# Nanobody designs against cobalamin biosynthesis protein CbiX

Target, CbiX: MAAPYIILLAHGSRDPQWKVPFERLHEQLSARHENVALAYWELTEPSLEQIVASVQAQGVTHCKVLPLFFSQGKHLREDLPAQIESLEQRHGLTLELLPPVGEHPSFAGFMELLISELISKEVAVP

Starting nanobody, numbered sequentially along the chain: EVQLVESGGGLVQAGGSLRLSCVASGIEISKSELAWYRQPPGNERDWVATIARSYNVVADSVKGRFTVSRDNAKNTLYLQMNSLEPEDTATYYCWDYYNEIWGQGTLVTVSS

Backbone model:
Amino acid sequence: MAAPYIILLAHGSRDPQWKVPFERLHEQLSARHENVALAYWELTEPSLEQIVASVQAQGVTHCKVLPLFFSQGKHLREDLPAQIESLEQRHGLTLELLPPVGEHPSFAGFMELLISELISKEVAVP
Amino acid sequence: EVQLVESGGGLVQAGGSLRLSCVASGIEISKSELAWYRQPPGNERDWVATIARSYNVVADSVKGRFTVSRDNAKNTLYLQMNSLEPEDTATYYCWDYYNEIWGQGTLVTVSS
């Protein structure tokens, strides 16, 4: 079975500098994973639809969408699933919406590692 | 240090074609995520295209007319612009997301 195609979904901004941390993350992940793309929810490109069209053209029929959010606000809880359903219908593929990355059970563990490193740097002198 | 140098701009009549080049140094284009942006006179920079390792995407306004590609041996990113319209008049920039580096830009003027 082929590995699933993962679409990372960032919120977005009209400022190109907003994209930098997401594009850096995607570039690093792409060094180890061939089936990972990056899309933006609004205000900037490439949009989720543009990415879906691009991967569908490669013959992909099933994608997982991973929102790079801390959590979902009320509008995102309603609007994103509706947009996902619309894209599935218009492009003829399956888009499985995953919980936002901030709601992943491992997020607290990541934050603990980060906090521990910051505390250790305050003690350590180069 | 990372540098991006665009070239290939100029004056062209509507309906014509140009190919822009962005020569990179200090990075490997084959492993990089790069973009083309353009700045029309008196306006802000607009996204034109992104090229990534396994895909590329162009703005809807240029879809079917502009194509992005890269030549890894020359460490060069290209923007092939066909069926040019006066609205495509702008300074075109290449952008390296990771290092936050803009090129100097190359001016494209499309006359009617």

All structures and binding effects described here come from computation and have not been measured experimentally.

## 1. A52Q and Y55L

Together, the CDR2 replacements A52Q and Y55L are predicted to be neutral, so the starting design remains the parent. Gln52 reaches target His26 and hydrogen-bonds to the target's Leu38 backbone. Leu55 gives up tyrosine's bond to that same backbone and settles against target Tyr5, Ser54, Val55 and Gln58. The gain and loss may cancel.

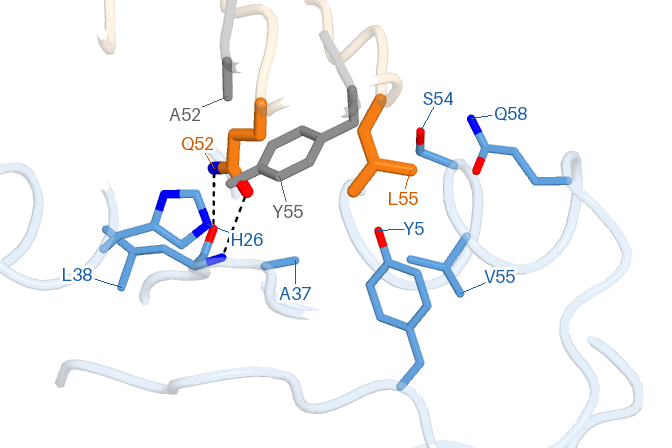
A52Q and Y55L near target His26, Leu38 and Val55, with old side chains gray, new ones orange and target residues blue. The close-ups each come from a single predicted structure, whose polar contacts are dashed; a bond that most other predictions lack is treated as absent in the text.

## 2. E33I and Y55F

With E33I in CDR1 and Y55F, predicted binding is weaker. The complex cannot be modelled reliably, leaving the cause uncertain, but neither new side chain can make its predecessor's hydrogen bond, to target His26 and Leu38 respectively.

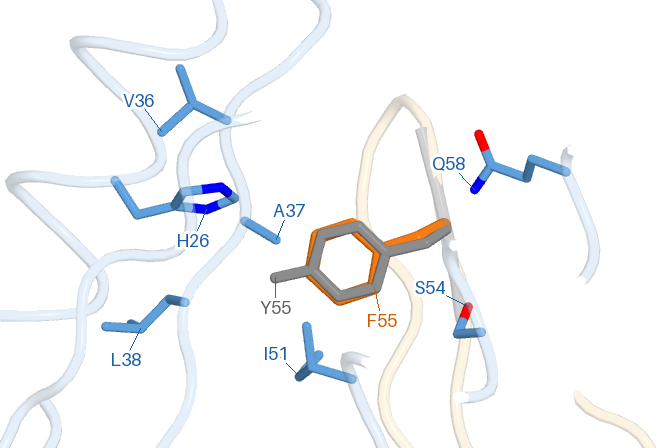
Y55F overlaid on the parent's pose, near target His26, Ala37 and Leu38.

## 3. S54Y, Y55L, A59F and Y98L

Combining S54Y, Y55L and A59F in CDR2 with Y98L in CDR3 is expected to hurt. Two small side chains become aromatic and two interface tyrosines disappear, but without a dependable pose the new contacts are unknown.

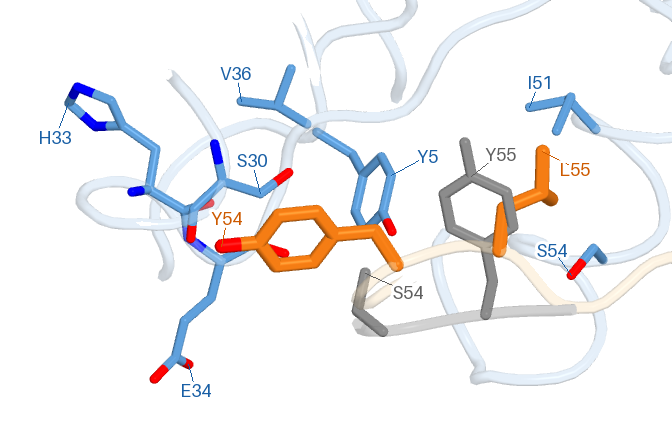
S54Y and Y55L superimposed on the parent's pose, near target Tyr5, Ile51 and Ser54.

## 4. E33N, A52Q, Y55P and Y98S

The predicted effect of E33N, A52Q, Y55P and Y98S is strongly positive, and this design becomes the parent. Glu33 sat near the target's similarly charged Glu23. Neutral Asn33 hydrogen-bonds to it instead and keeps the bond to target His26, plausibly turning repulsion into attraction.

Gln52 again takes over the bond to target Leu38, while Pro55 rests on target Ala37, Ile51, Ser54 and Val55. Ser98 trades tyrosine's packing for a hydrogen bond to target Glu27. The four contributions cannot be separated.

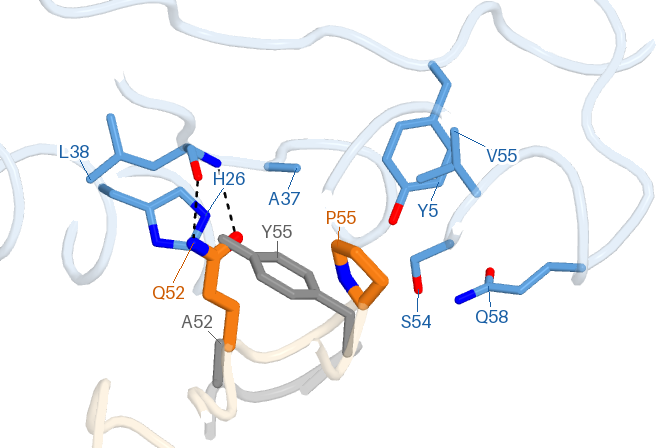
A52Q and Y55P beside target His26, Ala37, Leu38 and Val55.

## 5. I29V and P55L

I29V with P55L is predicted to be beneficial, and both are carried forward. CDR1 position 29 makes no lasting target contact with either residue. Leu55 exchanges target Ile51 for Tyr5, and may suit this largely nonpolar patch better. Binder Ser54 bonds through its backbone to target Gln58, although binder Arg53 loses a salt bridge to target Glu34.

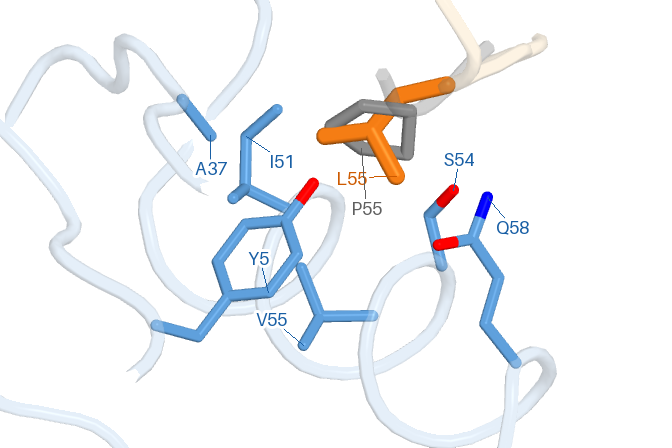
P55L among target Tyr5, Ala37, Ile51 and Val55.

## 6. R53G and L55Y

After R53G and L55Y, predicted binding is much weaker. Gly53 loses arginine's packing and hydrogen bond with target Ser30, and may loosen CDR2. Tyr55 gains a hydrogen bond to target Tyr5, but binder Ser54 loses its bond to target Gln58.

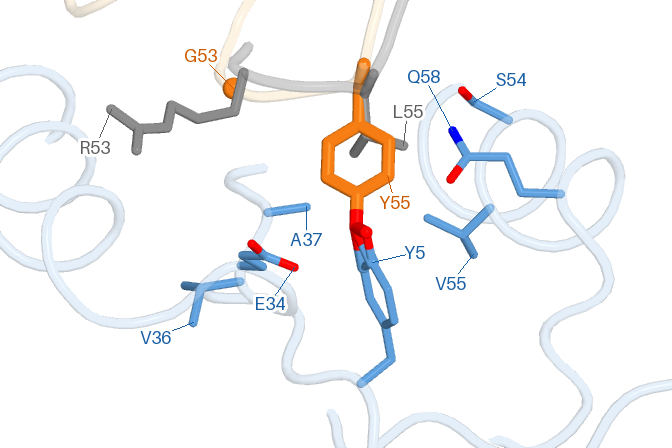
R53G and L55Y near target Tyr5, Glu34 and Gln58.

## 7. S32D and L55M

S32D and L55M are predicted to be deleterious. In CDR1, Asp32 brings a negative charge close to target Glu27, which serine only grazed, so repulsion may contribute. Met55 keeps leucine's contacts and adds target Ile51, but CDR2's hydrogen bonds to target Ser30 and Gln58 disappear.

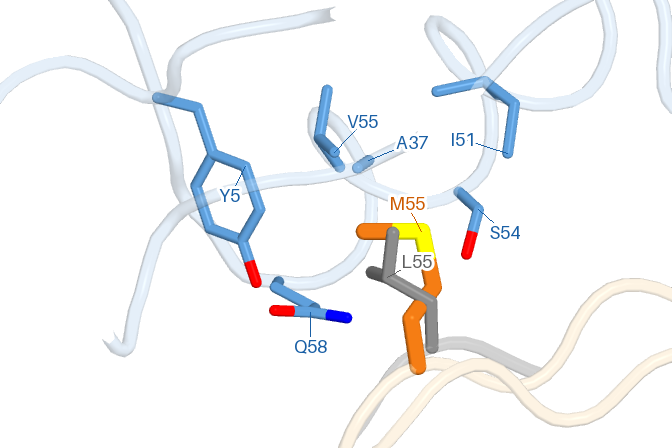
L55M beside target Tyr5, Ala37, Ile51 and Val55.

## 8. S32P, S54Y, L55G and Y97S

The set S32P, S54Y, L55G and Y97S is expected to hurt badly. Gly55 has no side chain to cover the nonpolar patch, and Tyr54's new contacts with target Tyr5 and Val55 apparently do not compensate. Pro32 lies against the target helix bearing Glu27, while binder Asn33 loses two hydrogen bonds there. Ser97 bonds to target Glu23 but no longer reaches target Lys19.

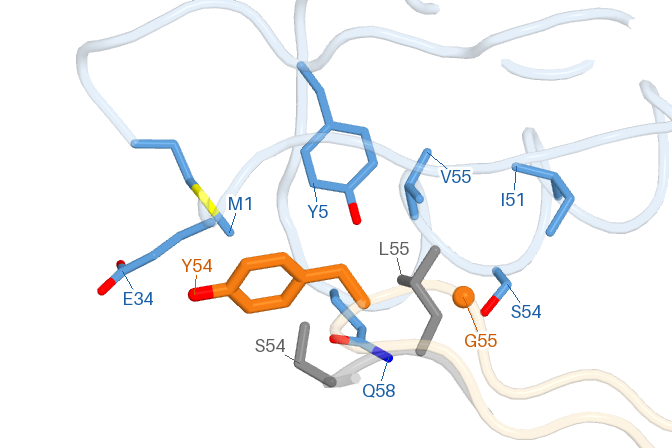
S54Y and L55G near target Tyr5, Ile51, Val55 and Gln58.

## 9. S32F and S98K

For S32F with S98K, the predicted effect is negative. Both new side chains lie against target Glu27, but Lys98 forms no salt bridge there and loses serine's hydrogen bond. It also touches the positively charged target Arg24, which may be unfavorable.

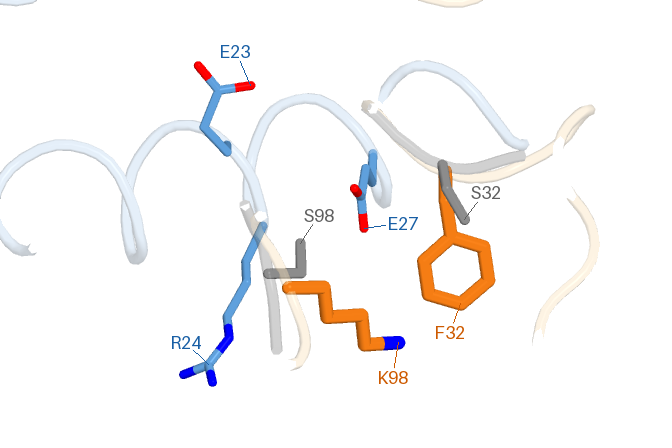
S32F and S98K facing target Glu23, Arg24 and Glu27.

## 10. N33E and Y97F

N33E and Y97F make predicted binding far weaker. Phe97 retains tyrosine's packing on target Lys19 and Glu23, whereas Glu33 replaces the hydrogen bond to target Glu23 with a like-charge encounter. This mirrors design 4 and points toward position 33, although Y97F may contribute.

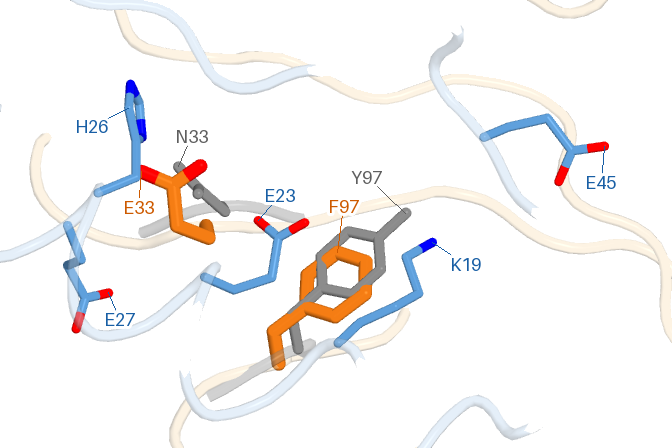
N33E and Y97F near target Lys19, Glu23, His26 and Glu27.

## 11. S54A and Y97K

The pair S54A and Y97K is expected to hurt. Ala54 preserves the backbone bond to target Gln58. Lys97 forms a salt bridge with target Glu23 but stops packing on target Lys19, and binder Leu55 leaves target Ala37. An exposed salt bridge may not repay those losses.

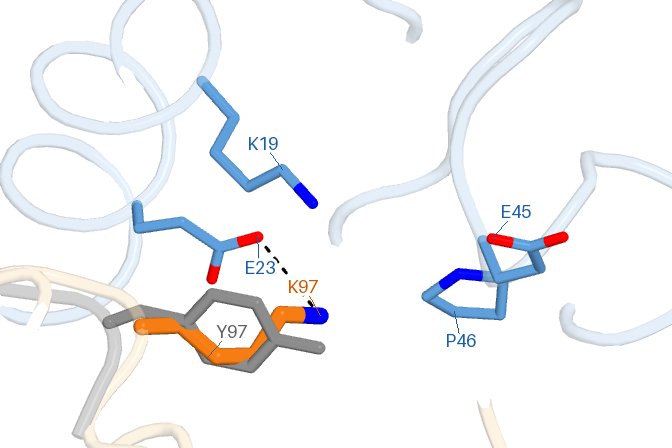
Y97K near target Lys19 and Glu23.

## 12. S32D, Q52M, V58I and S98D

S32D, Q52M, V58I and S98D are predicted to be highly deleterious. No trustworthy pose emerges, so any explanation is tentative. Methionine cannot supply glutamine's hydrogen bond to target Leu38, and both aspartates occupy positions that face target Glu27 in the parent.

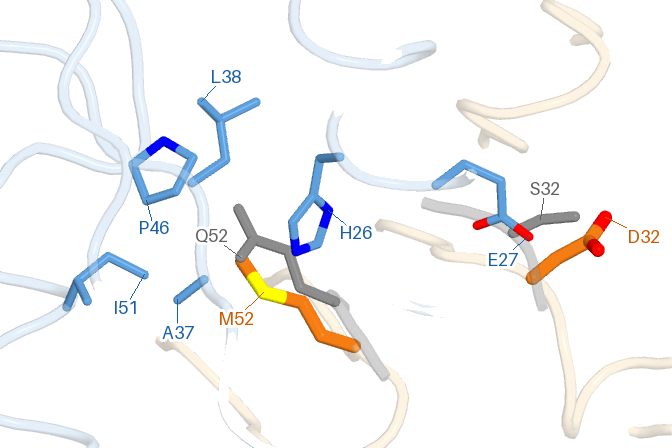
S32D and Q52M with target His26, Glu27 and Leu38.

## 13. V58Y and S98V

V58Y with S98V is expected to help, and this design becomes the parent. Val98 gives up serine's hydrogen bonds and packs on target Glu23, Arg24 and Glu27, probably covering their nonpolar stems. Tyr58 in CDR2 makes no persistent target contact. Binder Glu100 gains a hydrogen bond to the target's Gln17 backbone, while binder Leu55 moves away from target Tyr5 and Ala37.

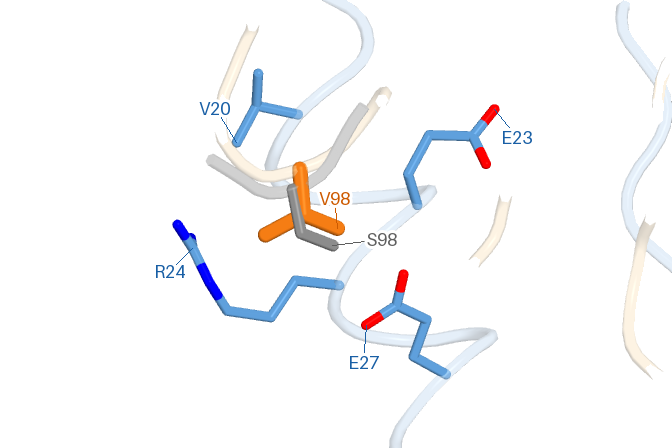
S98V beside target Glu23, Arg24 and Glu27.

## 14. L55F and V98L

The predicted effect of L55F and V98L is strongly negative. Phe55 extends to target Pro4 and Gln58, but binder Ser54 loses its backbone bond to the latter. Leu98 no longer touches target Glu23. Either larger side chain may disturb the fit.

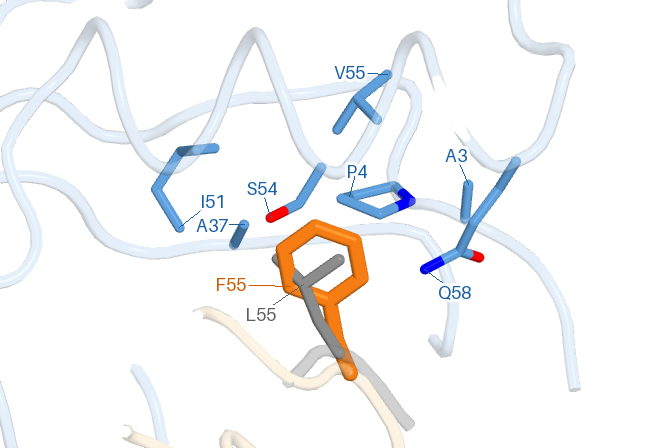
L55F near target Pro4, Ile51, Val55 and Gln58.

## 15. S54G and L55A

With S54G and L55A, predicted binding is weaker. Gly54 keeps the backbone bond to target Gln58 and adds one to target Tyr5. Ala55, however, only brushes the surface where leucine packed on target Ile51, Ser54 and Val55, suggesting that it is too short for this pose.

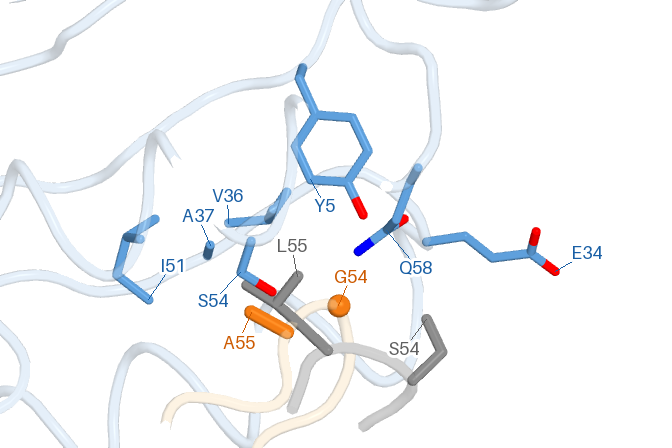
S54G and L55A near target Tyr5, Ile51 and Gln58.

## 16. S32G, T50V, L55I and E100R

S32G, T50V, L55I and E100R are expected to hurt considerably. Gly32 stays clear of the target, Val50 retains threonine's contact with target Pro46, and Ile55 still occupies the nonpolar patch. Arg100 trades the bond to target Gln17 for a salt bridge with target Glu23. Binder Asn33 loses its bonds to target Glu23 and Glu27, which may outweigh that new pairing.

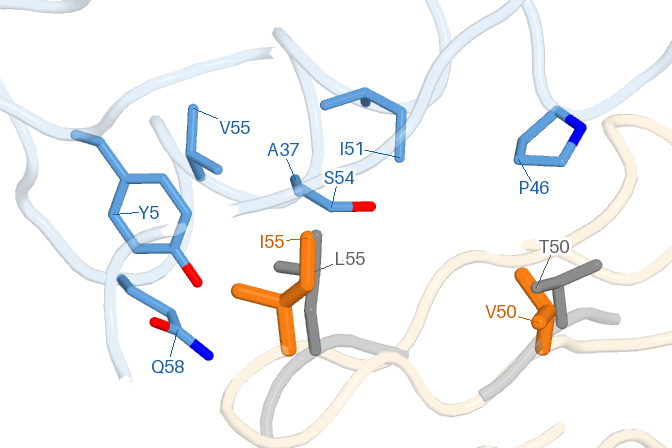
T50V and L55I near target Pro46, Ile51 and Val55.

## 17. N33S and N56T

N33S and N56T are predicted to be severely deleterious. Thr56 in CDR2 preserves the backbone bond to target Ser54. The shorter Ser33 keeps only its backbone bond to target Glu27, losing asparagine's hydrogen bonds to target Glu23 and His26, which is the likelier cause.

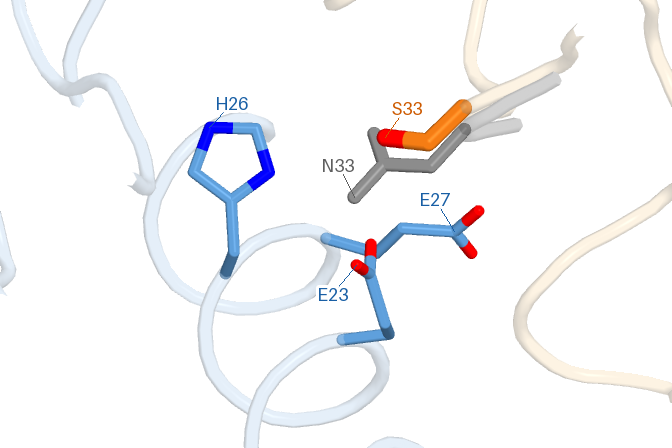
N33S facing target Glu23, His26 and Glu27.

## What the predictions favor

Design 13 is the best overall, with a confidently modelled interface and much stronger predicted binding than the start. It carries I29V, E33N, A52Q, Y55L, V58Y and Y98V.

Final sequence: EVQLVESGGGLVQAGGSLRLSCVASGIEVSKSNLAWYRQPPGNERDWVATIQRSLNVYADSVKGRFTVSRDNAKNTLYLQMNSLEPEDTATYYCWDYVNEIWGQGTLVTVSS

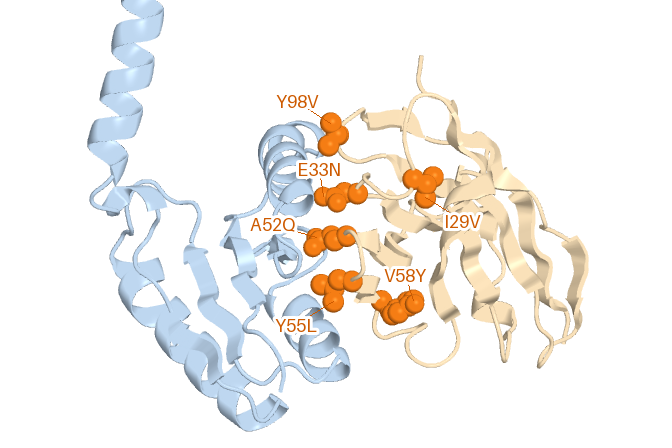
The final complex, with the target pale blue, the binder pale orange and side chains that differ from the start as orange spheres.

Because replacements always came in groups, each preference is an inference. Against the target's acidic helix, the predictions favor a neutral amide at binder position 33, bonding to target Glu23 and His26, with tyrosine at 97 and compact valine at 98. In CDR2 they favor glutamine at 52 for the target's Leu38 backbone, arginine at 53 against target Ser30, and a medium-sized nonpolar residue, preferably leucine, at 55 against target Ile51 and Val55. Binder Trp47, Thr50 and Val57 cover target Pro46, and binder Glu100 meets target Gln17.

The predictions disfavor added negative charge near target Glu23 and Glu27, a shortened side chain at binder position 33, and very small or aromatic residues at 55. They also discourage trading established packing and hydrogen bonds for a salt bridge to target Glu23.